The most distinctive residue of this site is a cysteine, the first in the Cys-Pro-Tyr-Cys motif that forms the redox center of glutaredoxin, a small bacterial protein. The binder is a nanobody. Both the structures and the effects described here are computed, by comparing how a structure prediction model rates each interface; nothing has been measured.

Target, glutaredoxin: MVTIYTKDYCPYCVQAKNLFTSLGVEFTEVDVTNNPDILMEIVEKTRMRTVPQIFIGDTFLGGYTDVAALHAEGKLLPMLEAK

Starting nanobody: DVQLVESGGGLVQAGGSLRLSCAASGFTSSNYVDYWGRQAPGKGREWVSGILSKDGVAAYASSVKGRFTISRDNAKNTLYLQMNNLKPEDTALYYCVKLIISDGHYVDPEDGEIYWGQGTQVTVSS

Predicted complex (target, then binder):
Amino acid sequence: MVTIYTKDYCPYCVQAKNLFTSLGVEFTEVDVTNNPDILMEIVEKTRMRTVPQIFIGDTFLGGYTDVAALHAEGKLLPMLEAK
Amino acid sequence: DVQLVESGGGLVQAGGSLRLSCAASGFTSSNYVDYWGRQAPGKGREWVSGILSKDGVAAYASSVKGRFTISRDNAKNTLYLQMNNLKPEDTALYYCVKLIISDGHYVDPEDGEIYWGQGTQVTVSS
């Protein structure tokens, strides 16, 4: 299960969603634009304050550029298939 | 030294349009995010829209989506915000921000190297 934490004004969040859509991968979007408590909870877990923050299940993959790099290395789809 | 200068604000009737400009000088990075933000009297800052310098991917706050369009003229190093169907609640000081992208991790205007302008006032009357 892919979960993407986003803000509505964030262009990299749009790019992240476009990537998973282009791969035919379903994802859940959690919009934190007006939910600072949710954002702070994720920041404590990942130690990153930026969005997007992208997860497979409980595994943090990073932001858009991190996930794009995984995809370019051929690693992203196998991770999705494994869980 | 980086300078951002907003212009194009003014008084407009509800339903009207304005185009804001943000002219940049002294800026040398080719990889950044431009944002428009606004602040109404007695309220906190609200981020309105952002656009990536590299491929022009844009995003919009839900409150303005469908009414506002962000764009850039790369030759003039100028950021624009076309505001249509203006409402009284759009009344605010509007300001532009440039956020330098380093390693792709600093895209939220609250967390990165940020340059900002002084703002231009938009007032929408009923």

Numbering simply counts along each chain shown, so it does not follow an antibody scheme.

On the target, C10 sits among Y9, P11 and Y12, a largely aromatic and greasy patch. Beside it a helix offers V14 and Q15, and Y64 and T65 lie at another edge. Two basic residues, K7 and R49, add positive charge. In the starting model, the nanobody's V33, Y35, L52 and A59 all rest against the target's P11. Its D108 and D111, both in CDR3, form salt bridges with K7 and R49 respectively, and D55 in CDR2 hydrogen-bonds to Q15.

### Variant 1: D55F

Relative to the parent sequence, here the starting nanobody, D55F is predicted not to alter the association with the target. Position 55 is in CDR2, where D55 hydrogen-bonds to the target's Q15. F55 gives up that bond and lies against Q15 and Y64 instead. Nearby, L52 and V57 lose their contact with Q15, while V33 gains one with Y12. A plausible reading is that new aromatic contact offsets the lost polar one. The parent sequence stays as it was.

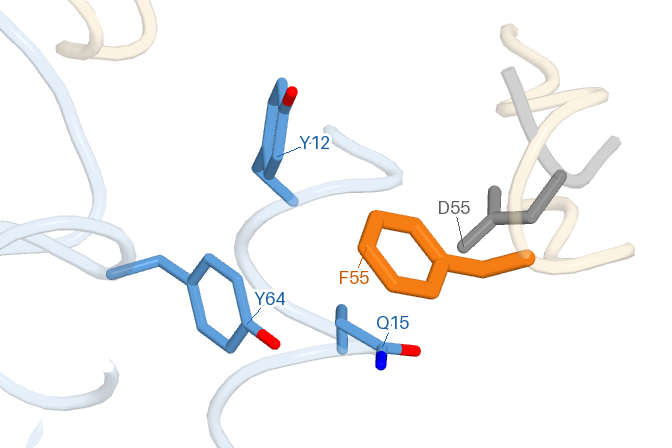
D55F in close-up, with the old side chain gray, the new one orange and the target's Y12, Q15 and Y64 blue. These views use one predicted model apiece and draw its polar contacts as dashes; a bond that most other predictions lack is treated as absent in the text.

### Variant 2: Y106D

For the Y106D variant, predicted affinity for the target stays level with the parent sequence. Y106, in CDR3, only grazes the target's T50. D106 is far busier in the model: it touches Y12 and Y64, and its side chain hydrogen-bonds to T65 and to the backbone of Y64 and T65. Aspartate is small and polar, which suits hydrogen bonding, but the contacts do not explain why so many new ones bring no predicted gain. The starting nanobody remains the parent.

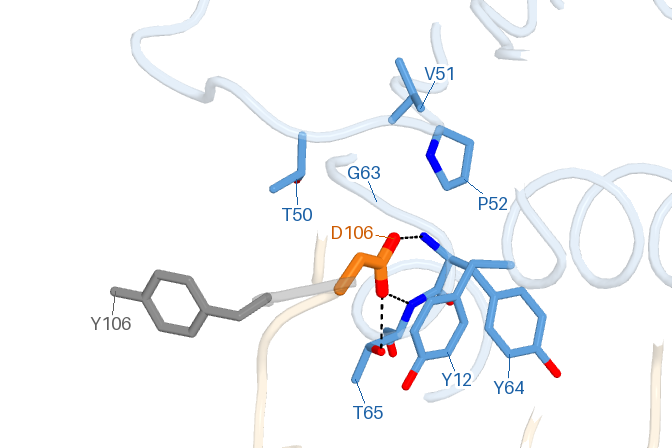
Y106D in close-up, the old binder laid onto the new pose, with the target's Y12, T50, V51, P52, G63, Y64 and T65.

### Variant 3: Y35N + I51N + I101M

In terms of binding the target, Y35N + I51N + I101M presumably makes the binder far inferior to the parent sequence. In the parent, Y35 of CDR1 rests against the target's Y9 and P11, I51 of CDR2 brushes P11, and I101 of CDR3 brushes Y12. The variant has no reliably modelled pose, so its new contacts cannot be read. Two of the mutations put polar asparagine where larger, more greasy side chains face a greasy patch, which may contribute, but the three effects cannot be separated. The variant is set aside.

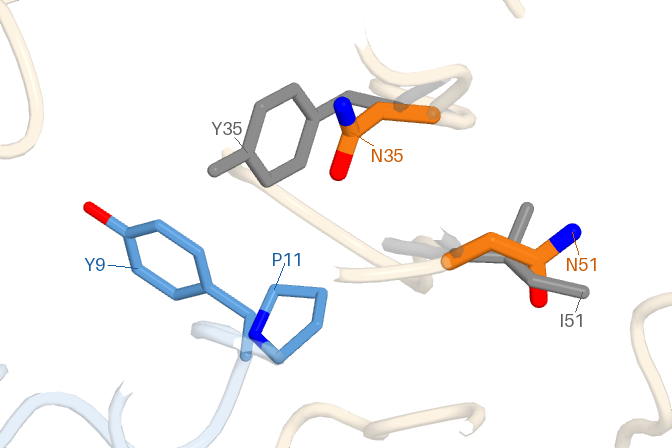
Y35N and I51N in close-up, the variant laid onto the earlier pose, with the target's Y9 and P11.

### Variant 4: E110D

The E110D variant's predicted affinity probably stays level with the parent sequence. E110 is in CDR3 and has no lasting contact with the target; D110 just grazes Y9, and the nearby I101 now rests against Y12. The mutation keeps the negative charge and shortens the side chain by one carbon, so a small effect is unsurprising. The starting nanobody is still the parent.

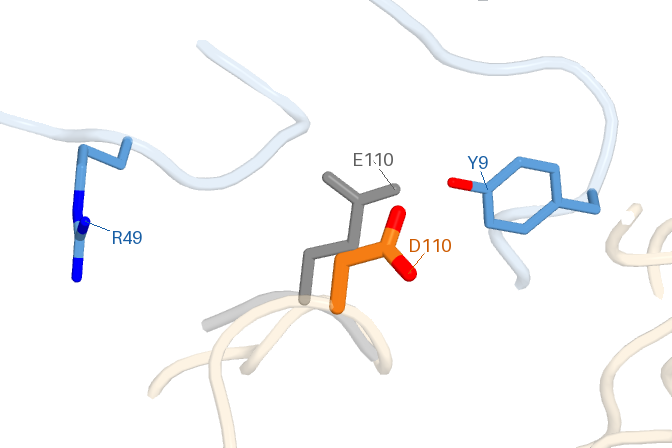
E110D in close-up, with the target's Y9 and R49.

### Variant 5: D55F + V57T + Y106D

Relative to the parent sequence, D55F + V57T + Y106D is predicted to strengthen the association with the target. In CDR2, F55 trades the hydrogen bond to Q15 for contact with Q15 and Y64. T57 keeps V57's contacts with V14 and Q15 and adds a hydrogen bond to Q15, which fits threonine's added hydroxyl. In CDR3, D106 replaces a glancing contact with T50 by contacts with Y12, G63 and Y64, plus hydrogen bonds to T65 and to the backbone of Y64 and T65. P109 loses its contact with Y9.

D55F and Y106D are each level when alone, and V57T is not tested alone, so the gain belongs to the set. All three mutations are carried forward in the new parent sequence.

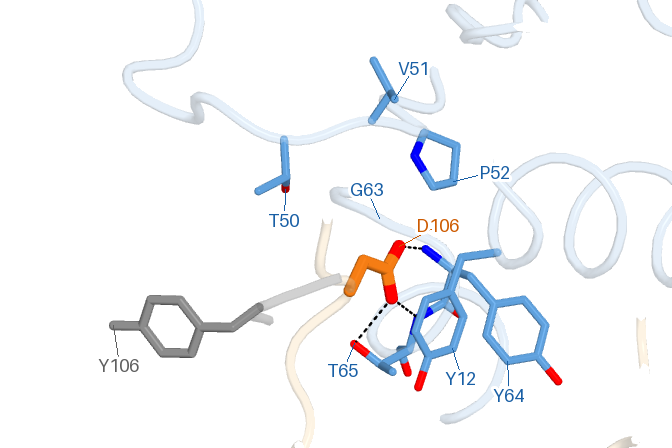
Y106D in close-up, the old binder laid onto the new pose, with the target's Y12, T50, V51, P52, G63, Y64 and T65.

### Variant 6: P109D

For the P109D variant, predicted affinity for the target rises relative to the parent sequence. Neither P109 nor D109, in CDR3, holds a steady contact with the target, so the effect is not a direct one in the model. The changes appear next door: H105 now rests against T50, and D106 forms a salt bridge with K7. Extra negative charge near a site that carries K7 and R49 may help, though the contacts do not prove it. P109D joins the parent sequence.

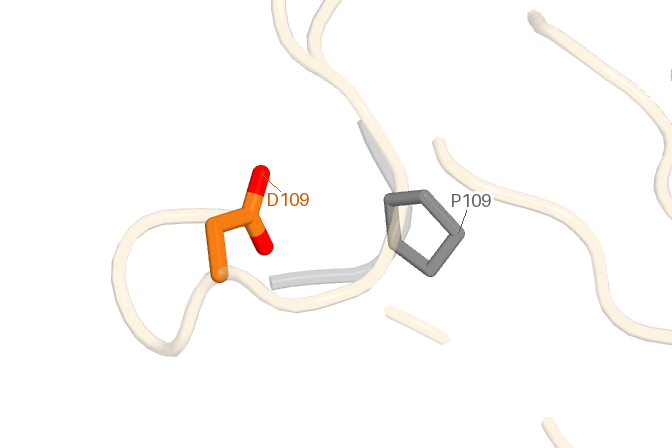
P109D in close-up, the old binder laid onto the new pose, with no target residue close enough to be drawn.

### Variant 7: V33I + F55G + A58P

In terms of binding the target, V33I + F55G + A58P presumably makes the binder far inferior to the parent sequence. In that parent, V33 of CDR1 lies against Y12, F55 of CDR2 covers Q15 and Y64, and A58 of CDR2 skims V14. No dependable pose emerges for the variant. Glycine has no side chain to replace the phenylalanine ring, a likely loss, but the other two mutations could matter as well. The parent sequence is unchanged.

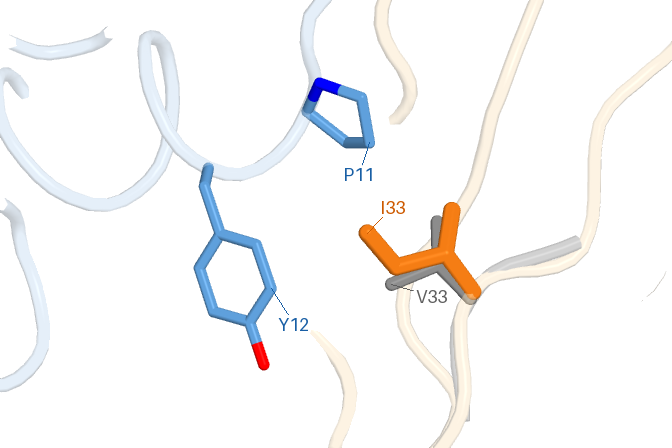
V33I in close-up, the variant laid onto the earlier pose, with the target's P11 and Y12.

### Variant 8: I100V

The I100V variant's predicted affinity probably stays level with the parent sequence. Position 100, in CDR3, has no steady contact with the target before or after. The one recorded difference is that D106 now also touches C10. Isoleucine and valine are both greasy and differ by a single carbon, which fits so mild a result. I100 is retained.

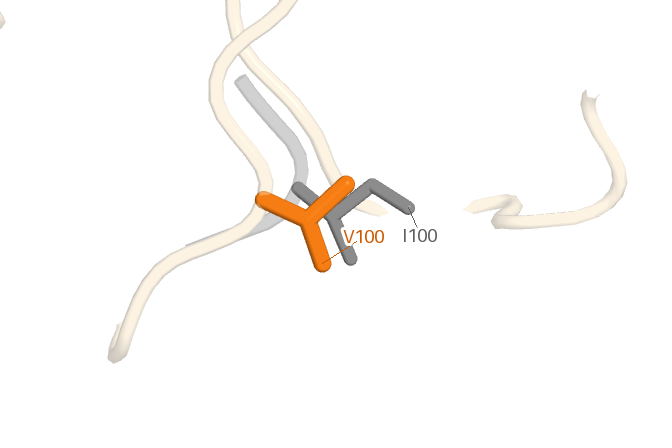
I100V in close-up, with no target residue close enough to be drawn.

### Variant 9: L52D + S102W + D103S

Relative to the parent sequence, L52D + S102W + D103S is predicted to weaken the association with the target greatly. L52, in CDR2, lies against P11, Y12 and Q15. In CDR3, S102 touches Y12 and hydrogen-bonds to it through its own backbone, while D103 hydrogen-bonds to T65. The model cannot place the variant with confidence. A charged aspartate is probably a poor substitute for leucine against P11 and Y12, but the blame cannot be divided among the three. None is kept.

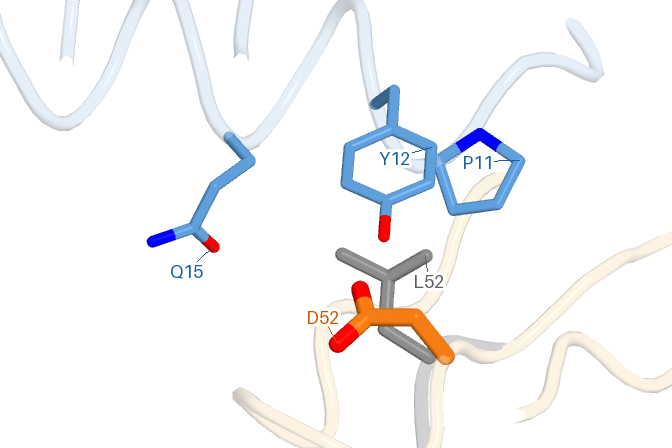
L52D in close-up, the variant laid onto the earlier pose, with the target's P11, Y12 and Q15.

### Variant 10: Y35F + F55Y + D108G

For the Y35F + F55Y + D108G variant, predicted affinity for the target falls far below the parent sequence. Y35 touches P11, F55 lies against Q15 and Y64, and D108 of CDR3 holds a salt bridge with K7. The variant's own contacts are unknown, for want of a trustworthy pose. The first two mutations only remove or add a hydroxyl, whereas D108G removes a charge that K7 can pair with. That makes D108G a reasonable suspect, not a proven one. The parent sequence stands.

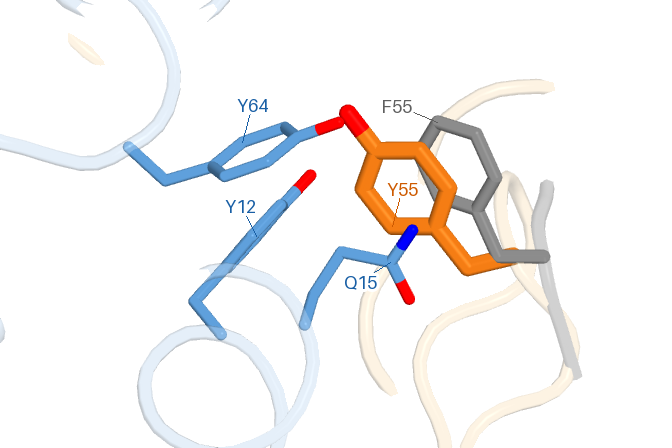
F55Y in close-up, the variant laid onto the earlier pose, with the target's Y12, Q15 and Y64.

### Variant 11: F55D + S102Y + D106N

In terms of binding the target, F55D + S102Y + D106N presumably makes the binder inferior to the parent sequence. D55 hydrogen-bonds to Q15 but no longer reaches Y64, and T57 loses its own hydrogen bond to Q15. Y102 has no steady contact, whereas S102 had both touched and hydrogen-bonded to Y12. D106 had paired with K7 and rested against V51; N106 merely grazes T50 and V51. Asparagine is neutral and cannot form that salt bridge, one likely cost among several. The variant is not carried forward.

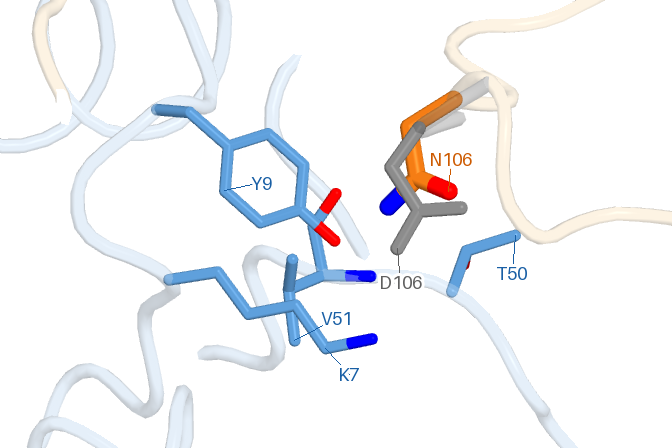
D106N in close-up, with the target's K7, Y9, T50 and V51.

### Variant 12: F55G + T57V + H105F

The F55G + T57V + H105F variant's predicted affinity probably sinks far below the parent sequence. G55 leaves Q15 and Y64 uncovered. V57 still touches V14 but loses both its contact with Q15 and its hydrogen bond there. In CDR3, H105 had rested against T50; F105 instead meets Y9, C10 and Y12, and its backbone hydrogen-bonds to that of V51. These aromatic contacts evidently do not make up for the rest in the prediction, perhaps because CDR2 has lost its grip on Q15. The parent sequence remains.

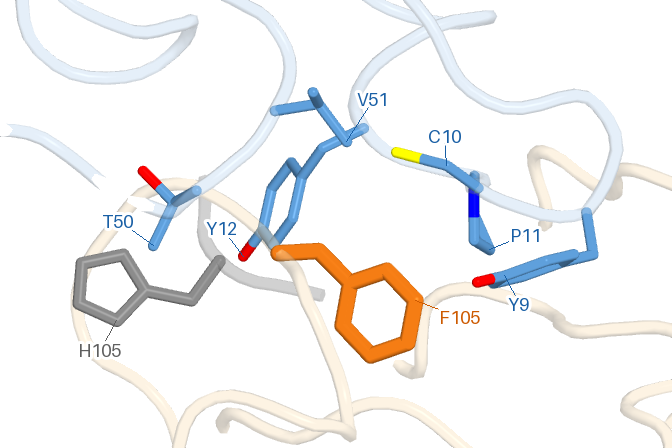
H105F in close-up, with the target's Y9, C10, P11, Y12, T50 and V51.

### Variant 13: D108I

Relative to the parent sequence, D108I is predicted to weaken the association with the target greatly. D108 pairs with K7. I108 has no charge to offer and settles against R49 and T50 instead. The whole pose shifts: F55 loses Y64, and D106 loses its salt bridge with K7. As a single mutation, this ties the large predicted loss to position 108, most likely through the missing negative charge. D108 stays in the parent sequence.

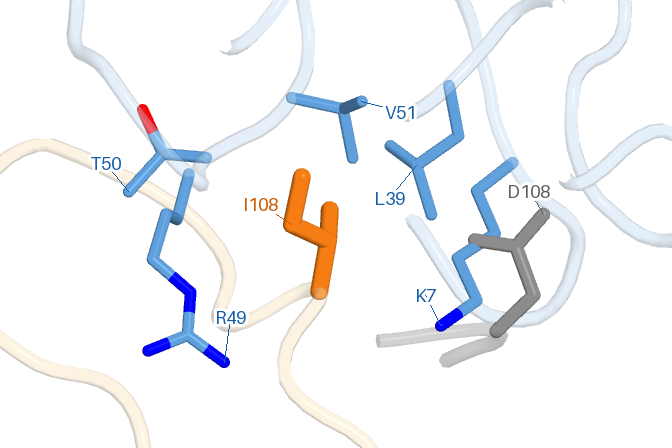
D108I in close-up, the old binder laid onto the new pose, with the target's K7, L39, R49, T50 and V51.

### Variant 14: L52F + T57I + D108V

For the L52F + T57I + D108V variant, predicted affinity for the target falls far below the parent sequence. The parent's L52 lies against P11, Y12 and Q15, T57 touches V14 and Q15 and hydrogen-bonds to the latter, and D108 pairs with K7. No pose is firm enough to show what replaces them. Valine, like isoleucine at the same position, cannot pair with K7, so D108V probably accounts for part of the loss; the shares of the other two are unclear. All three are dropped.

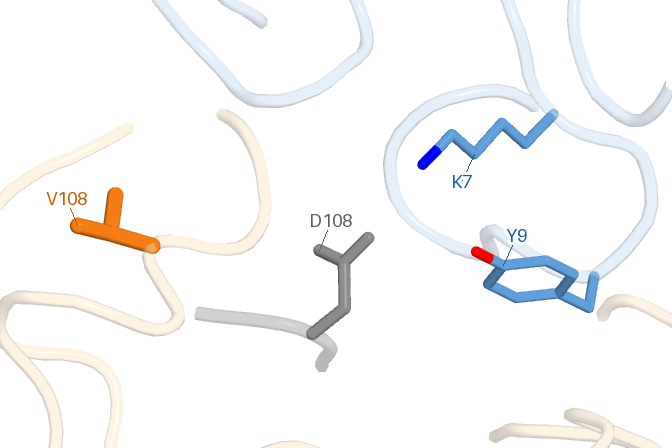
D108V in close-up, the variant laid onto the earlier pose, with the target's K7 and Y9.

### Variant 15: F55S

In terms of binding the target, F55S presumably makes the binder far inferior to the parent sequence. F55 covers Q15 and Y64; the model offers no reliable position for S55. Serine is small and polar, so it probably cannot replace the ring's broad contact with Y64. Here nothing else changes, so the predicted loss belongs to this position. F55 is kept.

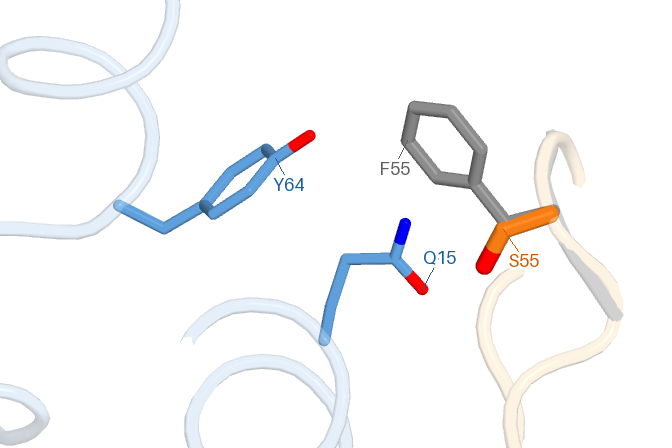
F55S in close-up, the variant laid onto the earlier pose, with the target's Q15 and Y64.

### Variant 16: L52T + S102R + D106I

The L52T + S102R + D106I variant's predicted affinity probably sinks far below the parent sequence. The parent's L52 rests against P11, Y12 and Q15, S102 touches Y12 and bonds to it through its backbone, and D106 pairs with K7 and meets V51. The variant's arrangement is too uncertain to interpret. Together, S102R and D106I add a positive charge and remove a negative one near K7, an unfavorable swap on simple charge grounds, though L52T may contribute too. The parent sequence holds.

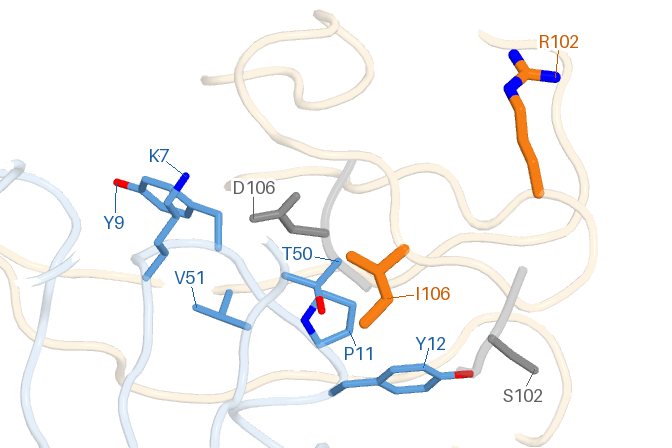
D106I and S102R in close-up, with the target's K7, Y9, P11, Y12, T50 and V51.

### Variant 17: L52P

Relative to the parent sequence, L52P is predicted to weaken the association with the target greatly. L52 reaches P11, Y12 and Q15, and no dependable contacts can be listed for P52. Proline is also greasy, but it is smaller and more rigid than leucine, so it probably fills this spot less well. The mutation stands alone, which ties the loss to position 52. L52 remains.

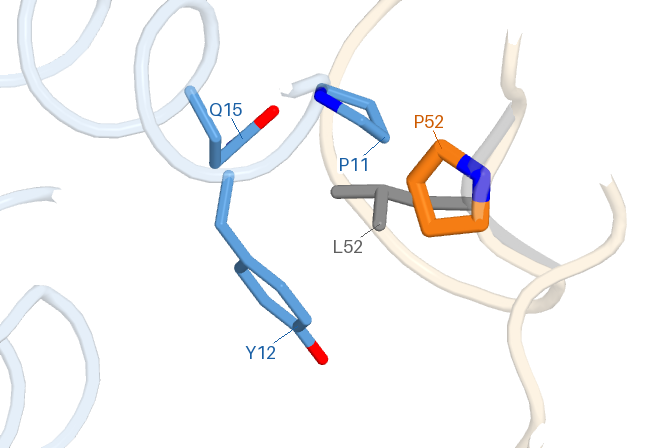
L52P in close-up, the variant laid onto the earlier pose, with the target's P11, Y12 and Q15.

### Variant 18: V33I + T57N + G104N

For the V33I + T57N + G104N variant, predicted affinity for the target falls far below the parent sequence. V33 touches Y12, and T57 touches V14 and Q15 while hydrogen-bonding to Q15. In CDR3, G104 skims Y12, T50, V51, P52 and T65. The variant's pose is not reliable. With so many target residues close to G104, asparagine's extra bulk may be hard to fit, but the three mutations cannot be told apart. None enters the parent sequence.

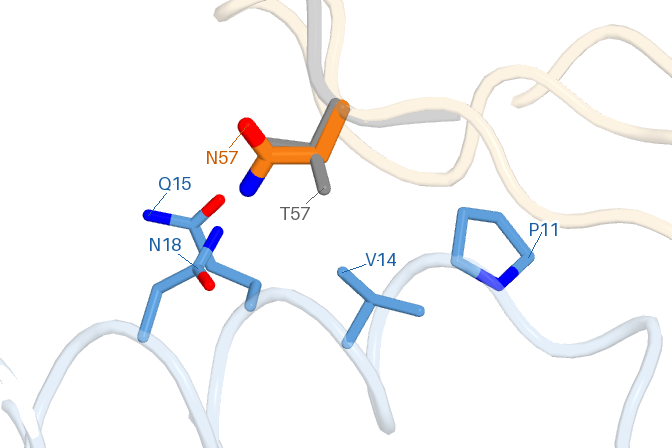
T57N in close-up, the variant laid onto the earlier pose, with the target's P11, V14, Q15 and N18.

### Variant 19: A59V

In terms of binding the target, A59V presumably makes the binder far inferior to the parent sequence. A59, in CDR2, lies against Y9, C10 and P11, at the heart of the site. The model gives no trustworthy pose for V59. Valine is just as greasy but bulkier, so crowding is the likeliest reason. As the only mutation, it accounts for the predicted loss, and A59 is kept.

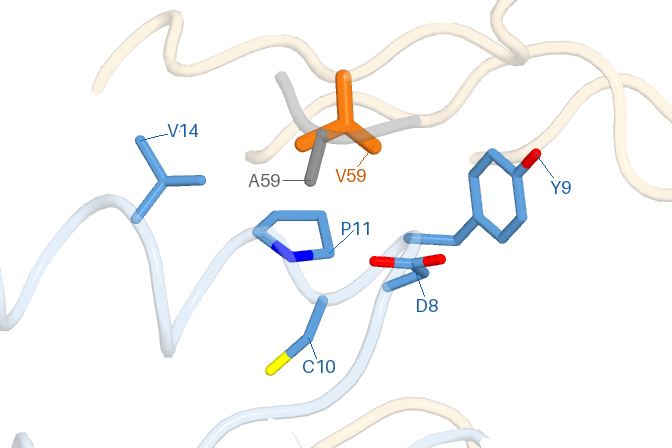
A59V in close-up, with the target's D8, Y9, C10, P11 and V14.

### The best design and what the target wants

The overall best is the sequence reached with P109D, which carries D55F, V57T, Y106D and P109D. It is predicted to bind far better than the starting nanobody, although its modelled interface is only moderately certain.

Best nanobody: DVQLVESGGGLVQAGGSLRLSCAASGFTSSNYVDYWGRQAPGKGREWVSGILSKFGTAAYASSVKGRFTISRDNAKNTLYLQMNNLKPEDTALYYCVKLIISDGHDVDDEDGEIYWGQGTQVTVSS

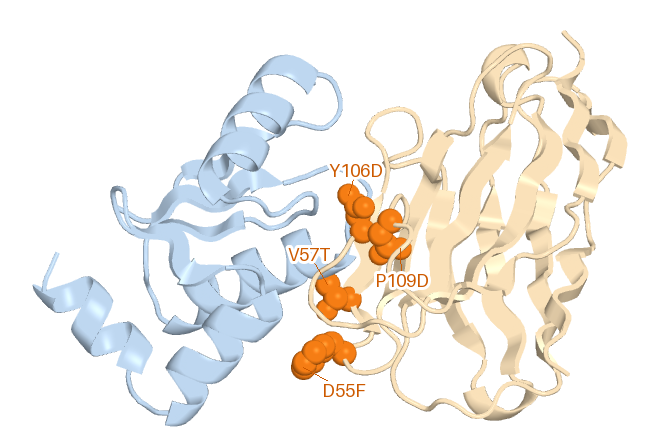
The whole final complex, target pale blue and binder pale orange, with the side chains that differ from the start as orange spheres.

Around C10, the predictions favor a small, greasy residue at 59: alanine fits against Y9, C10 and P11, and even valine is costly. At 52 they favor leucine, which reaches P11, Y12 and Q15; proline fails there alone, and aspartate, phenylalanine and threonine fail in company.

Position 55 favors phenylalanine against Q15 and Y64, at least once the other mutations are in place. D55F is neutral in the starting nanobody, yet F55S is very costly later, and glycine, tyrosine and aspartate appear only in losing combinations. Threonine at 57 can both touch and hydrogen-bond to Q15, but its own contribution is never isolated.

CDR3 should face K7 and R49 with negative charge. D108 has the clearest support, since replacing it with isoleucine alone is very costly. D106 is neutral alone in the starting nanobody but part of a winning set, and D109 helps without touching the target. D111 pairs with R49 and is never varied.

V33, Y35, S102 and G104 are best left alone, with less certainty, because they change only alongside other residues. I100V and E110D suggest that mild swaps away from the main contacts matter little. What the predictions advise against is bulk at 59, small or polar side chains at 55, proline at 52, and the loss of negative charge at 108.